# Editing a nanobody against a Zooshikella DUF503 protein

The target was a DUF503 domain-containing protein from Zooshikella: MHIRLIIFSLQLPGCRSLKEKRQRMAGFKDKFGRLSNVAVTESDYHNSHDLAEWNAVIISKDKQTIERITSQIESGLTSMDVVITEVKSEWI

The starting nanobody, numbered sequentially along its chain, was: QVQLVESGGGLVQAGGSLRLSCAASGSTGGFRQSGWYRQAPGKQRELVAAIINSGRTFYADSVKGRFTLSRDNAKNTVYLQMNSLKPEDTAVYYCNVYSSRQYWGQGTQVTVSS

In silico complex, binder last:
């Protein structure tokens, strides 16, 4: 069984309010947190209108499945008008 | 491995222009995002401009209307055209690309004299 932790540091250029941040990030948790083998949570910058940090934990018997889900999360983020400023990952 | 080579920095008078280039080599097809950051002495690194794979571009408020980000996919090169330069633009400029991981250039100095 393989476990991957990924920490995404994000910037939301031109975002001026927490309401706007929520609108840009809408559906991220709903889309990826519904997967039975994925947990996501906002881990920092809750009161910042233009910064965010999100953690994802992915579990599978197959590393290839984890890599595919990672790629889907990355594509989801870049479709949401956010810039990925840093990514940290490790296998647990 | 992806390697990034920045060029085009230097010393320029206020009101002048520079064009930065960032050439990527290696497995470079399909970057999810590319862009430029800068860091002035004693300050935190800040995003200057980014382009995501949809082609949409983003700029820091301090550079909007003066800087233009562009990409040549055939050459795997990202450009930052910097016009109407101000002393406040003085910094080390870093190219950044993201695909399956982040890659950073080693930085190019831009100095804007009054």
């Amino acid at each position: 069984m393989h476990i991957r932790l990924i920490i995404f540091s994000l910037q939301l250029p031109g975002c001026r309010s927490l309401k706007e941040k929520r609108q840009r990030m809408a559906g991220f948790k709903d889309k990826f947190g519904r997967l039975s083998n994925v947990a996501v949570t906002e881990s920092d910058y809750h009161n910042s209108h233009d910064l965010a940090e999100w953690n994802a934990v992915i579990i599978s018997k197959d590393k290839q499945t984890i890599e595919r889900i990672t790629s889907q999360i990355e594509s989801g983020l870049t479709s949401m008008d956010v810039v990925i400023t840093e990514v940290k990952s490790e296998w647990i | 491995q992806v390697q990034l080579v920045e060029s085009g920095g230097g010393l320029v008078q206020a009101g002048g222009s520079l064009r930065l280039s960032c050439a990527a080599s290696g497995s470079t097809g399909g970057f999810r995002q590319s862009g430029w950051y800068r860091q002035a002495p004693g300050k935190q690194r800040e995003l200057v401009a980014a382009i995501i794979n949809s082609g949409r571009t983003f700029y820091a408020d301090s550079v909007k209307g003066r800087f233009t980000l562009s990409r040549d996919n055939a050459k795997n090169t990202v450009y930052l055209q910097m016009n109407s330069l101000k002393p406040e633009d003085t910094a080390v400029y870093y190219c950044n690309v993201y695909s399956s991981r982040q890659y950073w250039g080693q930085g190019t100095q831009v100095t804007v004299s009054s």

All structures and binding effects here were predicted by computer, not measured in a laboratory.

## Proline in place of Gln33

The binder's Gln33, in CDR1, lay against the target's strand residues Val83 and Ile84, hydrogen-bonding to the Ile84 backbone. Computed binding went down sharply, and the mutant was dropped. No reliable binding arrangement emerged, perhaps because proline cannot donate that bond and constrains its own backbone.

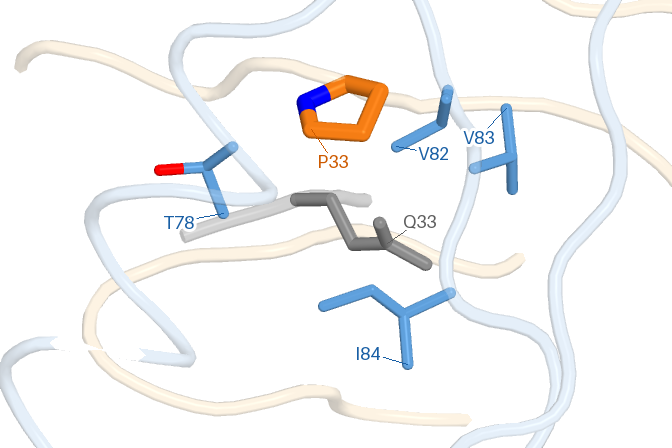
Proline (orange) in place of Gln33 (gray), with target residues including Val83 and Ile84 (blue). Dashes in these pictures mark polar contacts in a single prediction; the description keeps to bonds found in a majority of the models.

## Leucine in place of Arg32, threonine in place of Ser54

Arg32 in CDR1 formed a salt bridge with the target's Glu74 and hydrogen-bonded to Ser71 and Ser75. Ser54 in CDR2 had no lasting contact. This mutant outperformed the start in silico and became the parent sequence.

Leu32 rested on the target helix at Glu74 and Ser75, Thr54 stayed free, and the binder's Asn53 gained a hydrogen bond to target Thr78. Nonpolar packing may suit this helix, though neither edit was tested alone.

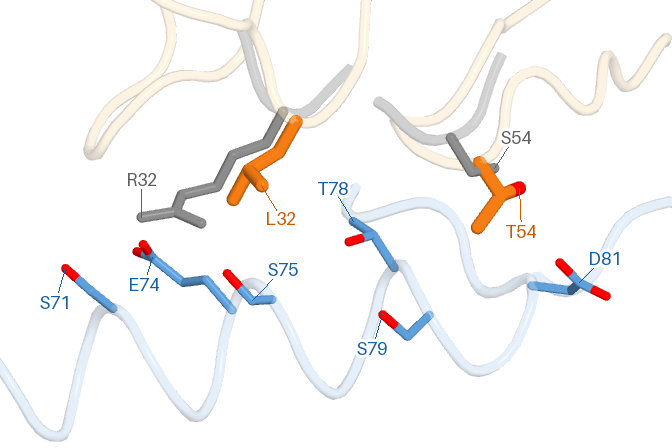
Leucine at 32 and threonine at 54, with target Glu74, Ser75 and Thr78.

## Glycine in place of Ser100

Ser100 in CDR3 only grazed the target's Glu74. Computed binding held about level, so the parent sequence stayed. Glycine grazed the same residue, suggesting the hydroxyl had contributed little.

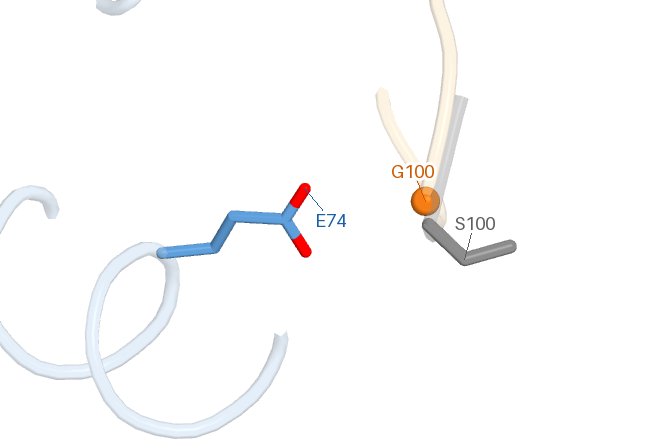
Glycine in place of Ser100, near target Glu74.

## Alanine in place of Asn53, phenylalanine in place of Gln102

Asn53 in CDR2 hydrogen-bonded to the target's Thr78, and Gln102 in CDR3 to the backbone of Thr85. The modelled interface improved, and both edits were kept.

Ala53 had no consistent contact, while Phe102 lay across target Ile84, Thr85 and Glu86. Covering that strand with a ring plausibly outweighed the lost hydrogen bonds, although credit belongs to the pair.

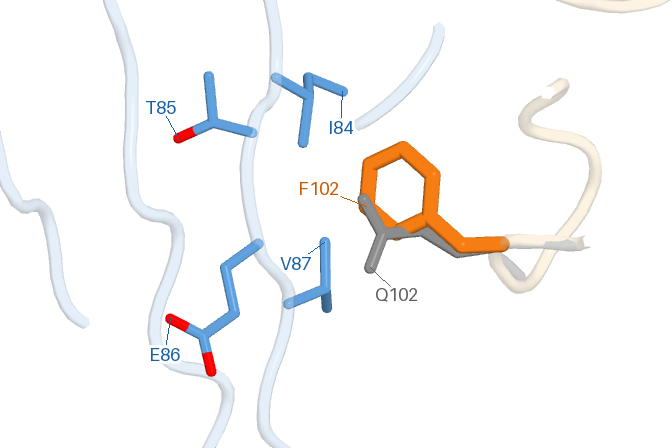
Phenylalanine in place of Gln102, with target Ile84 through Val87.

## Glutamine in place of Ser99, glycine in place of Ser100

In CDR3, Ser99 had no regular partner and Ser100 brushed the target's Glu74. Together these edits were expected to help, and they joined the parent sequence.

Neither position gained contacts, but the binder's Leu32 now packed on target Ser75 and Thr78. Glycine alone had been neutral earlier, which points to Gln99 or the combination, possibly acting through loop shape.

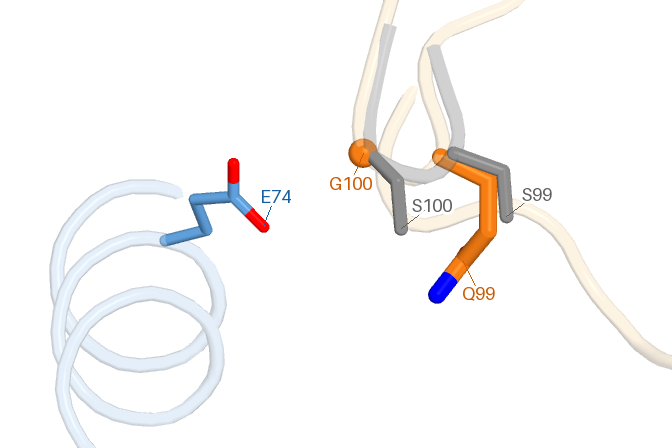
Glutamine at 99 and glycine at 100, with target Glu74.

## Proline in place of Leu32, aspartate in place of Ile52

Leu32 covered the target's Glu74, Ser75 and Thr78, and Ile52 in CDR2 also leaned on Thr78. The mutant underperformed badly in silico and was discarded.

Both new residues barely reached Thr78. Proline probably covered too little of the helix, and aspartate brought negative charge near target Asp81.

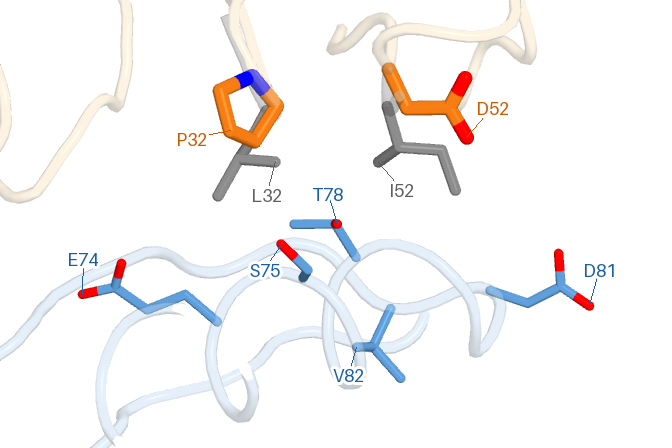
Proline at 32 and aspartate at 52, with target Glu74, Thr78 and Asp81.

## Valine in place of Leu32, glutamine in place of Thr54

Leu32 sat on the target helix, where Thr54 by now touched Ser79. Computed binding fell, leaving the parent sequence unchanged.

Val32 only skimmed target Glu74 and Thr78, and Gln54 was similarly loose against Ser75, Thr78 and Ser79. Valine may simply have lacked leucine's reach, though either edit could be responsible.

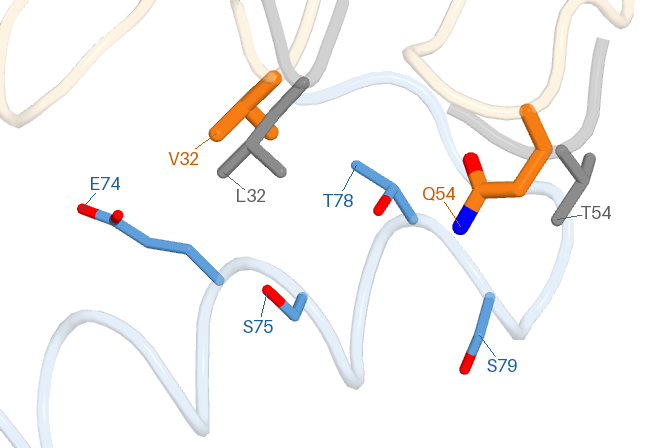
Valine at 32 and glutamine at 54, with target Glu74, Ser75, Thr78 and Ser79.

## Asparagine in place of Leu32, aspartate in place of Tyr98

Leu32 packed against the target helix. Tyr98 in CDR3 spanned helix and strand, hydrogen-bonding to target Glu74 and resting on Ile84 and Val87. The modelled interface deteriorated severely, and neither edit was kept.

The nanobody docked differently, with Asn32 hardly touching target Ser79 and Asp98 hydrogen-bonding to Ser75 and Thr78. Lost nonpolar surface and repulsion from Glu74 could both have disfavored the original arrangement.

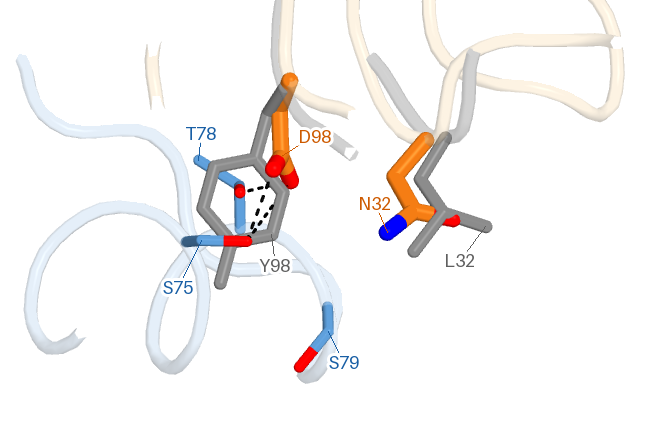
Asparagine at 32 and aspartate at 98, with target Ser75, Thr78 and Ser79 and the old binder overlaid on the new pose.

## Tyrosine in place of Phe102

Phe102 lay along the target's Ile84, Thr85 and Glu86. Adding a hydroxyl was expected to hurt greatly, so phenylalanine stayed.

Tyr102 hydrogen-bonded to the Ile84 backbone but left Glu86. Elsewhere, the binder's Leu32 lost target Ser75 and Thr78, and its framework Leu47 lost Val83. Accommodating the hydroxyl may have nudged the whole binder out of its fit.

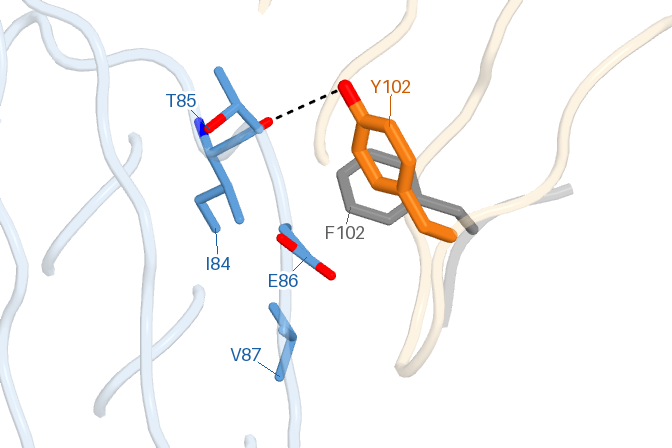
Tyrosine in place of Phe102, with target Ile84 through Val87.

## Histidine in place of Tyr98, arginine in place of Gly100

Tyr98 linked the target's Glu74 with Ile84 and Val87, while Gly100 grazed Glu74. Computed binding dropped steeply, and the mutant was set aside.

His98 still touched Glu74 but lost the hydrogen bond and the strand, and Arg100 found no stable partner. Histidine was probably too short to span the gap.

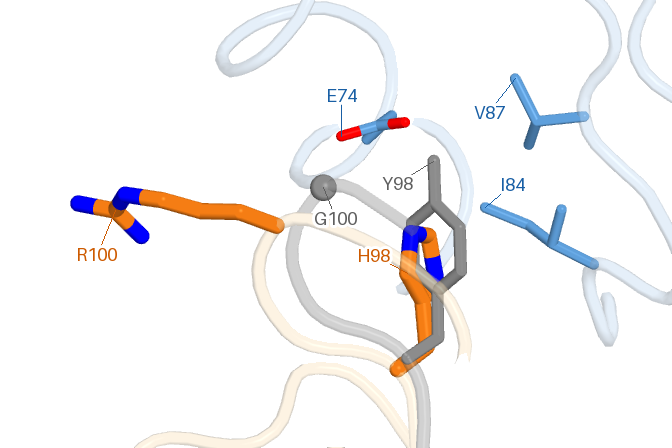
Histidine at 98 and arginine at 100, with target Glu74, Ile84 and Val87.

## Tyrosine in place of Thr54, methionine in place of Tyr98

Thr54 rested on the target's Ser79, and Tyr98 bridged Glu74 and the strand. In silico, this mutant underperformed by a wide margin and went no further.

Tyr54 scarcely met Ser79. Met98 packed on target Glu74 and Ile84 but gave up the hydrogen bond and Val87. Despite new packing elsewhere, a flexible nonpolar chain seemed a poor substitute for tyrosine, though the other edit may share the blame.

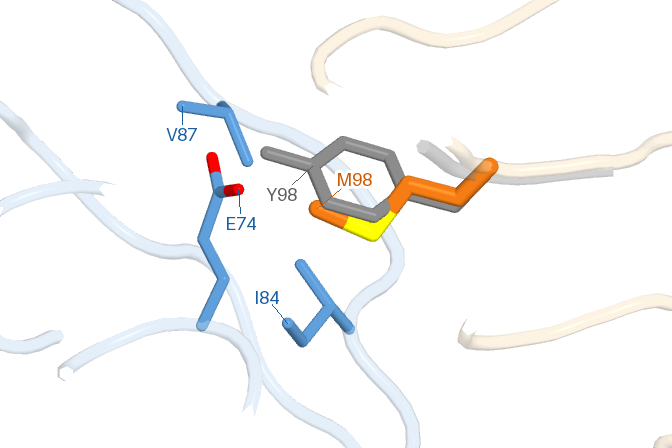
Methionine in place of Tyr98, with target Glu74, Ile84 and Val87.

## Leucine in place of Ile52, leucine in place of Gly100

Ile52 packed on the target's Thr78, and Gly100 sat at the fringe of Glu74. The modelled interface deteriorated, so the parent sequence stood.

Leu52 reached target Asp81 as well as Thr78, while Leu100 brushed Ser71 and Glu74. However, the binder's Leu32 lost target Ser75 and Thr78, and Leu47 lost Gln11. The altered shapes may have displaced more useful packing.

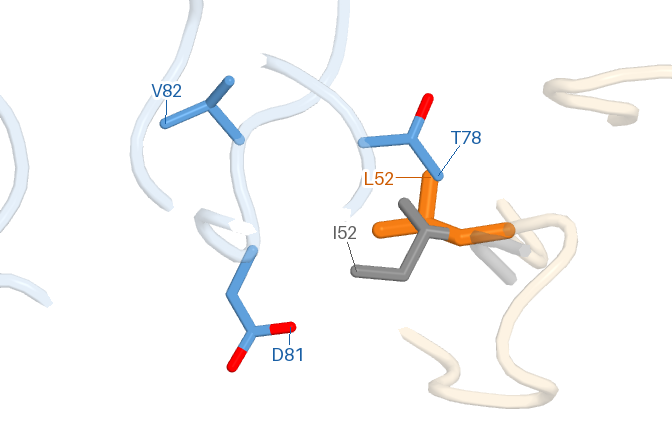
Leucine in place of Ile52, with target Thr78, Asp81 and Val82.

## Asparagine in place of Ile52

Ile52 offered only nonpolar contact with the target's Thr78, near the end of the helix. Computed binding went up, and this mutant became the parent sequence.

Asn52 kept that contact and hydrogen-bonded to the target backbone at Thr78 and Met80, while the binder's Phe58 gained Val82. Helix ends expose unpaired carbonyls, which a neutral amide probably satisfied as isoleucine, leucine and aspartate could not.

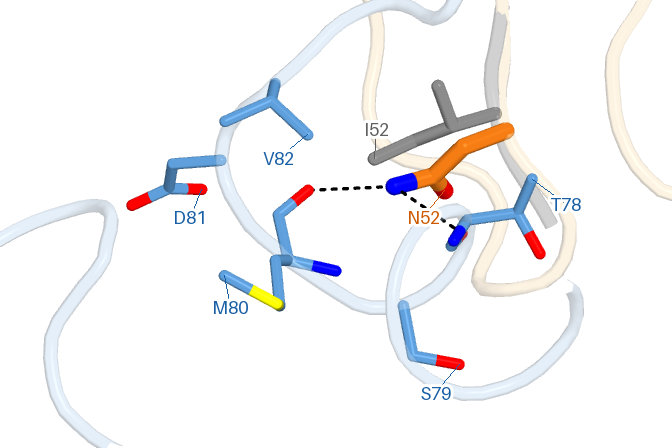
Asparagine in place of Ile52, with target Thr78 through Val82.

## Serine in place of Asn52, methionine in place of Phe58

Asn52 held the target backbone at Thr78 and Met80. Phe58, also in CDR2, covered target Pro13, Asp81, Val82 and Val83. The pair was expected to hurt substantially and was rejected.

The binder shifted, pulling its Leu32 off target Glu74 and Thr78. Ser52 merely brushed Val82 and Val83, and Met58 touched Gln11, Pro13 and Val83. Serine likely fell short of the backbone, while methionine lacked the ring's broad face.

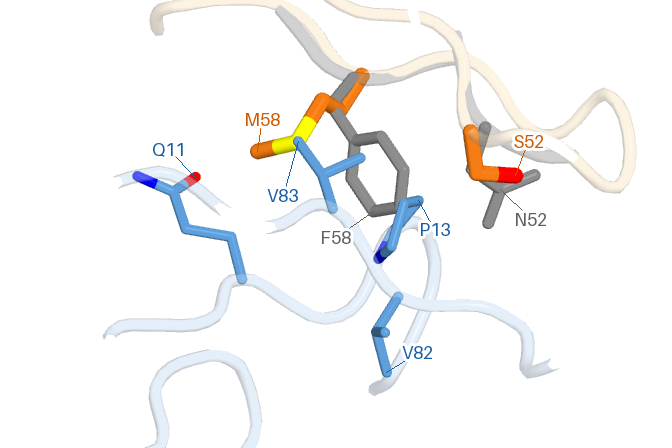
Serine at 52 and methionine at 58, with target Gln11, Pro13, Val82 and Val83 and the old binder overlaid on the new pose.

## Isoleucine in place of Thr28

Thr28 in CDR1 made no sustained contact with the target. The mutant underperformed in silico, and threonine was retained. Ile28 made none either, although the binder's Phe58 lost target Val82. The contacts offered no clear explanation.

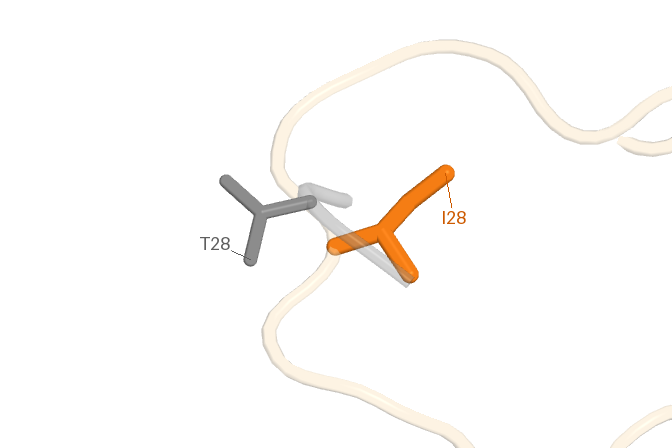
Isoleucine in place of Thr28, with no target residue near enough to draw.

## Threonine in place of Asn52, tyrosine in place of Phe58

Asn52 bonded to the backbone at the target helix's end, and Phe58 covered Pro13 and Asp81 through Val83. Computed binding went far down, so both original residues remained.

Thr52 lost the backbone bonds. Tyr58 hydrogen-bonded to target Gln11 but left Asp81 and Val82. As with serine, a short side chain at 52 probably could not replace the amide, though tyrosine's share was not separated.

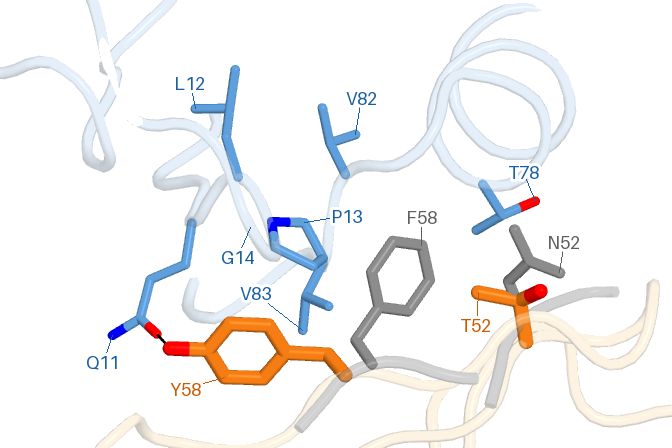
Threonine at 52 and tyrosine at 58, with target Gln11, Pro13, Thr78 and Val83.

## Threonine in place of Tyr98, leucine in place of Gly100

Tyr98 hydrogen-bonded to the target's Glu74 and packed on Val87, while Gly100 grazed Glu74. The modelled interface deteriorated heavily, and the parent sequence was kept.

Thr98 hardly reached target Ile84 and Val87. Leu100 packed on Thr70 and Glu74, but the binder's Asn52 lost its bond to target Met80. The new packing apparently could not compensate for the missing tyrosine.

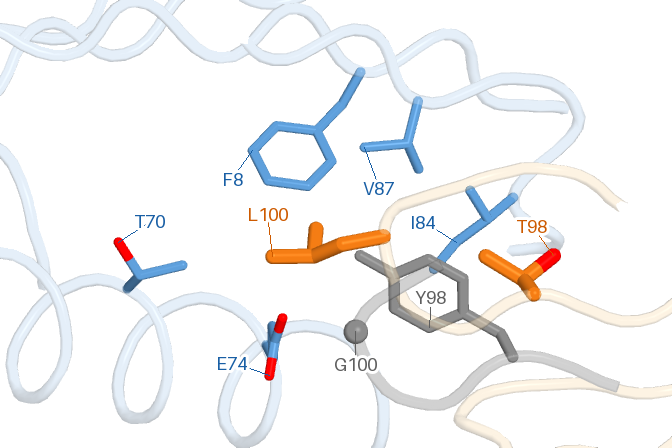
Threonine at 98 and leucine at 100, with target Thr70, Glu74, Ile84 and Val87.

## What the predictions favor

The best design carried Leu32, Asn52, Ala53, Thr54, Gln99, Gly100 and Phe102. It far outperformed the start in silico, with a confidently modelled interface: QVQLVESGGGLVQAGGSLRLSCAASGSTGGFLQSGWYRQAPGKQRELVAAINATGRTFYADSVKGRFTLSRDNAKNTVYLQMNSLKPEDTAVYYCNVYQGRFYWGQGTQVTVSS

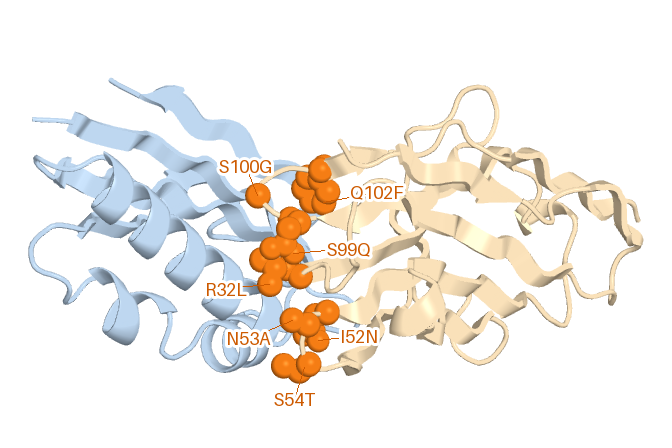
The final complex, with the target pale blue, the binder pale orange and changed side chains as orange spheres.

Along the target helix, the predictions favored leucine at binder position 32 against Glu74 and Thr78, and asparagine at 52 for the Thr78 and Met80 backbone. Along the strand, they favored Gln33 bonding to Ile84 and phenylalanine at 102 over Ile84 through Glu86. Tyr98 tied Glu74 to Val87, and Phe58 covered the loops at Pro13 and Asp81, though both were only edited alongside other positions. The binder's Arg56 and Asp61 formed salt bridges with target Asp81 and Arg16 and were never varied.

The predictions argued against proline at 33, tyrosine at 102 and isoleucine at 28 and, less directly, against shortening 32, replacing the rings at 58 and 98, putting aspartate, serine or threonine at 52, or adding bulk at 54 and 100. They favored close packing with well-placed backbone hydrogen bonds, and disfavored new bonds that came at the cost of that packing.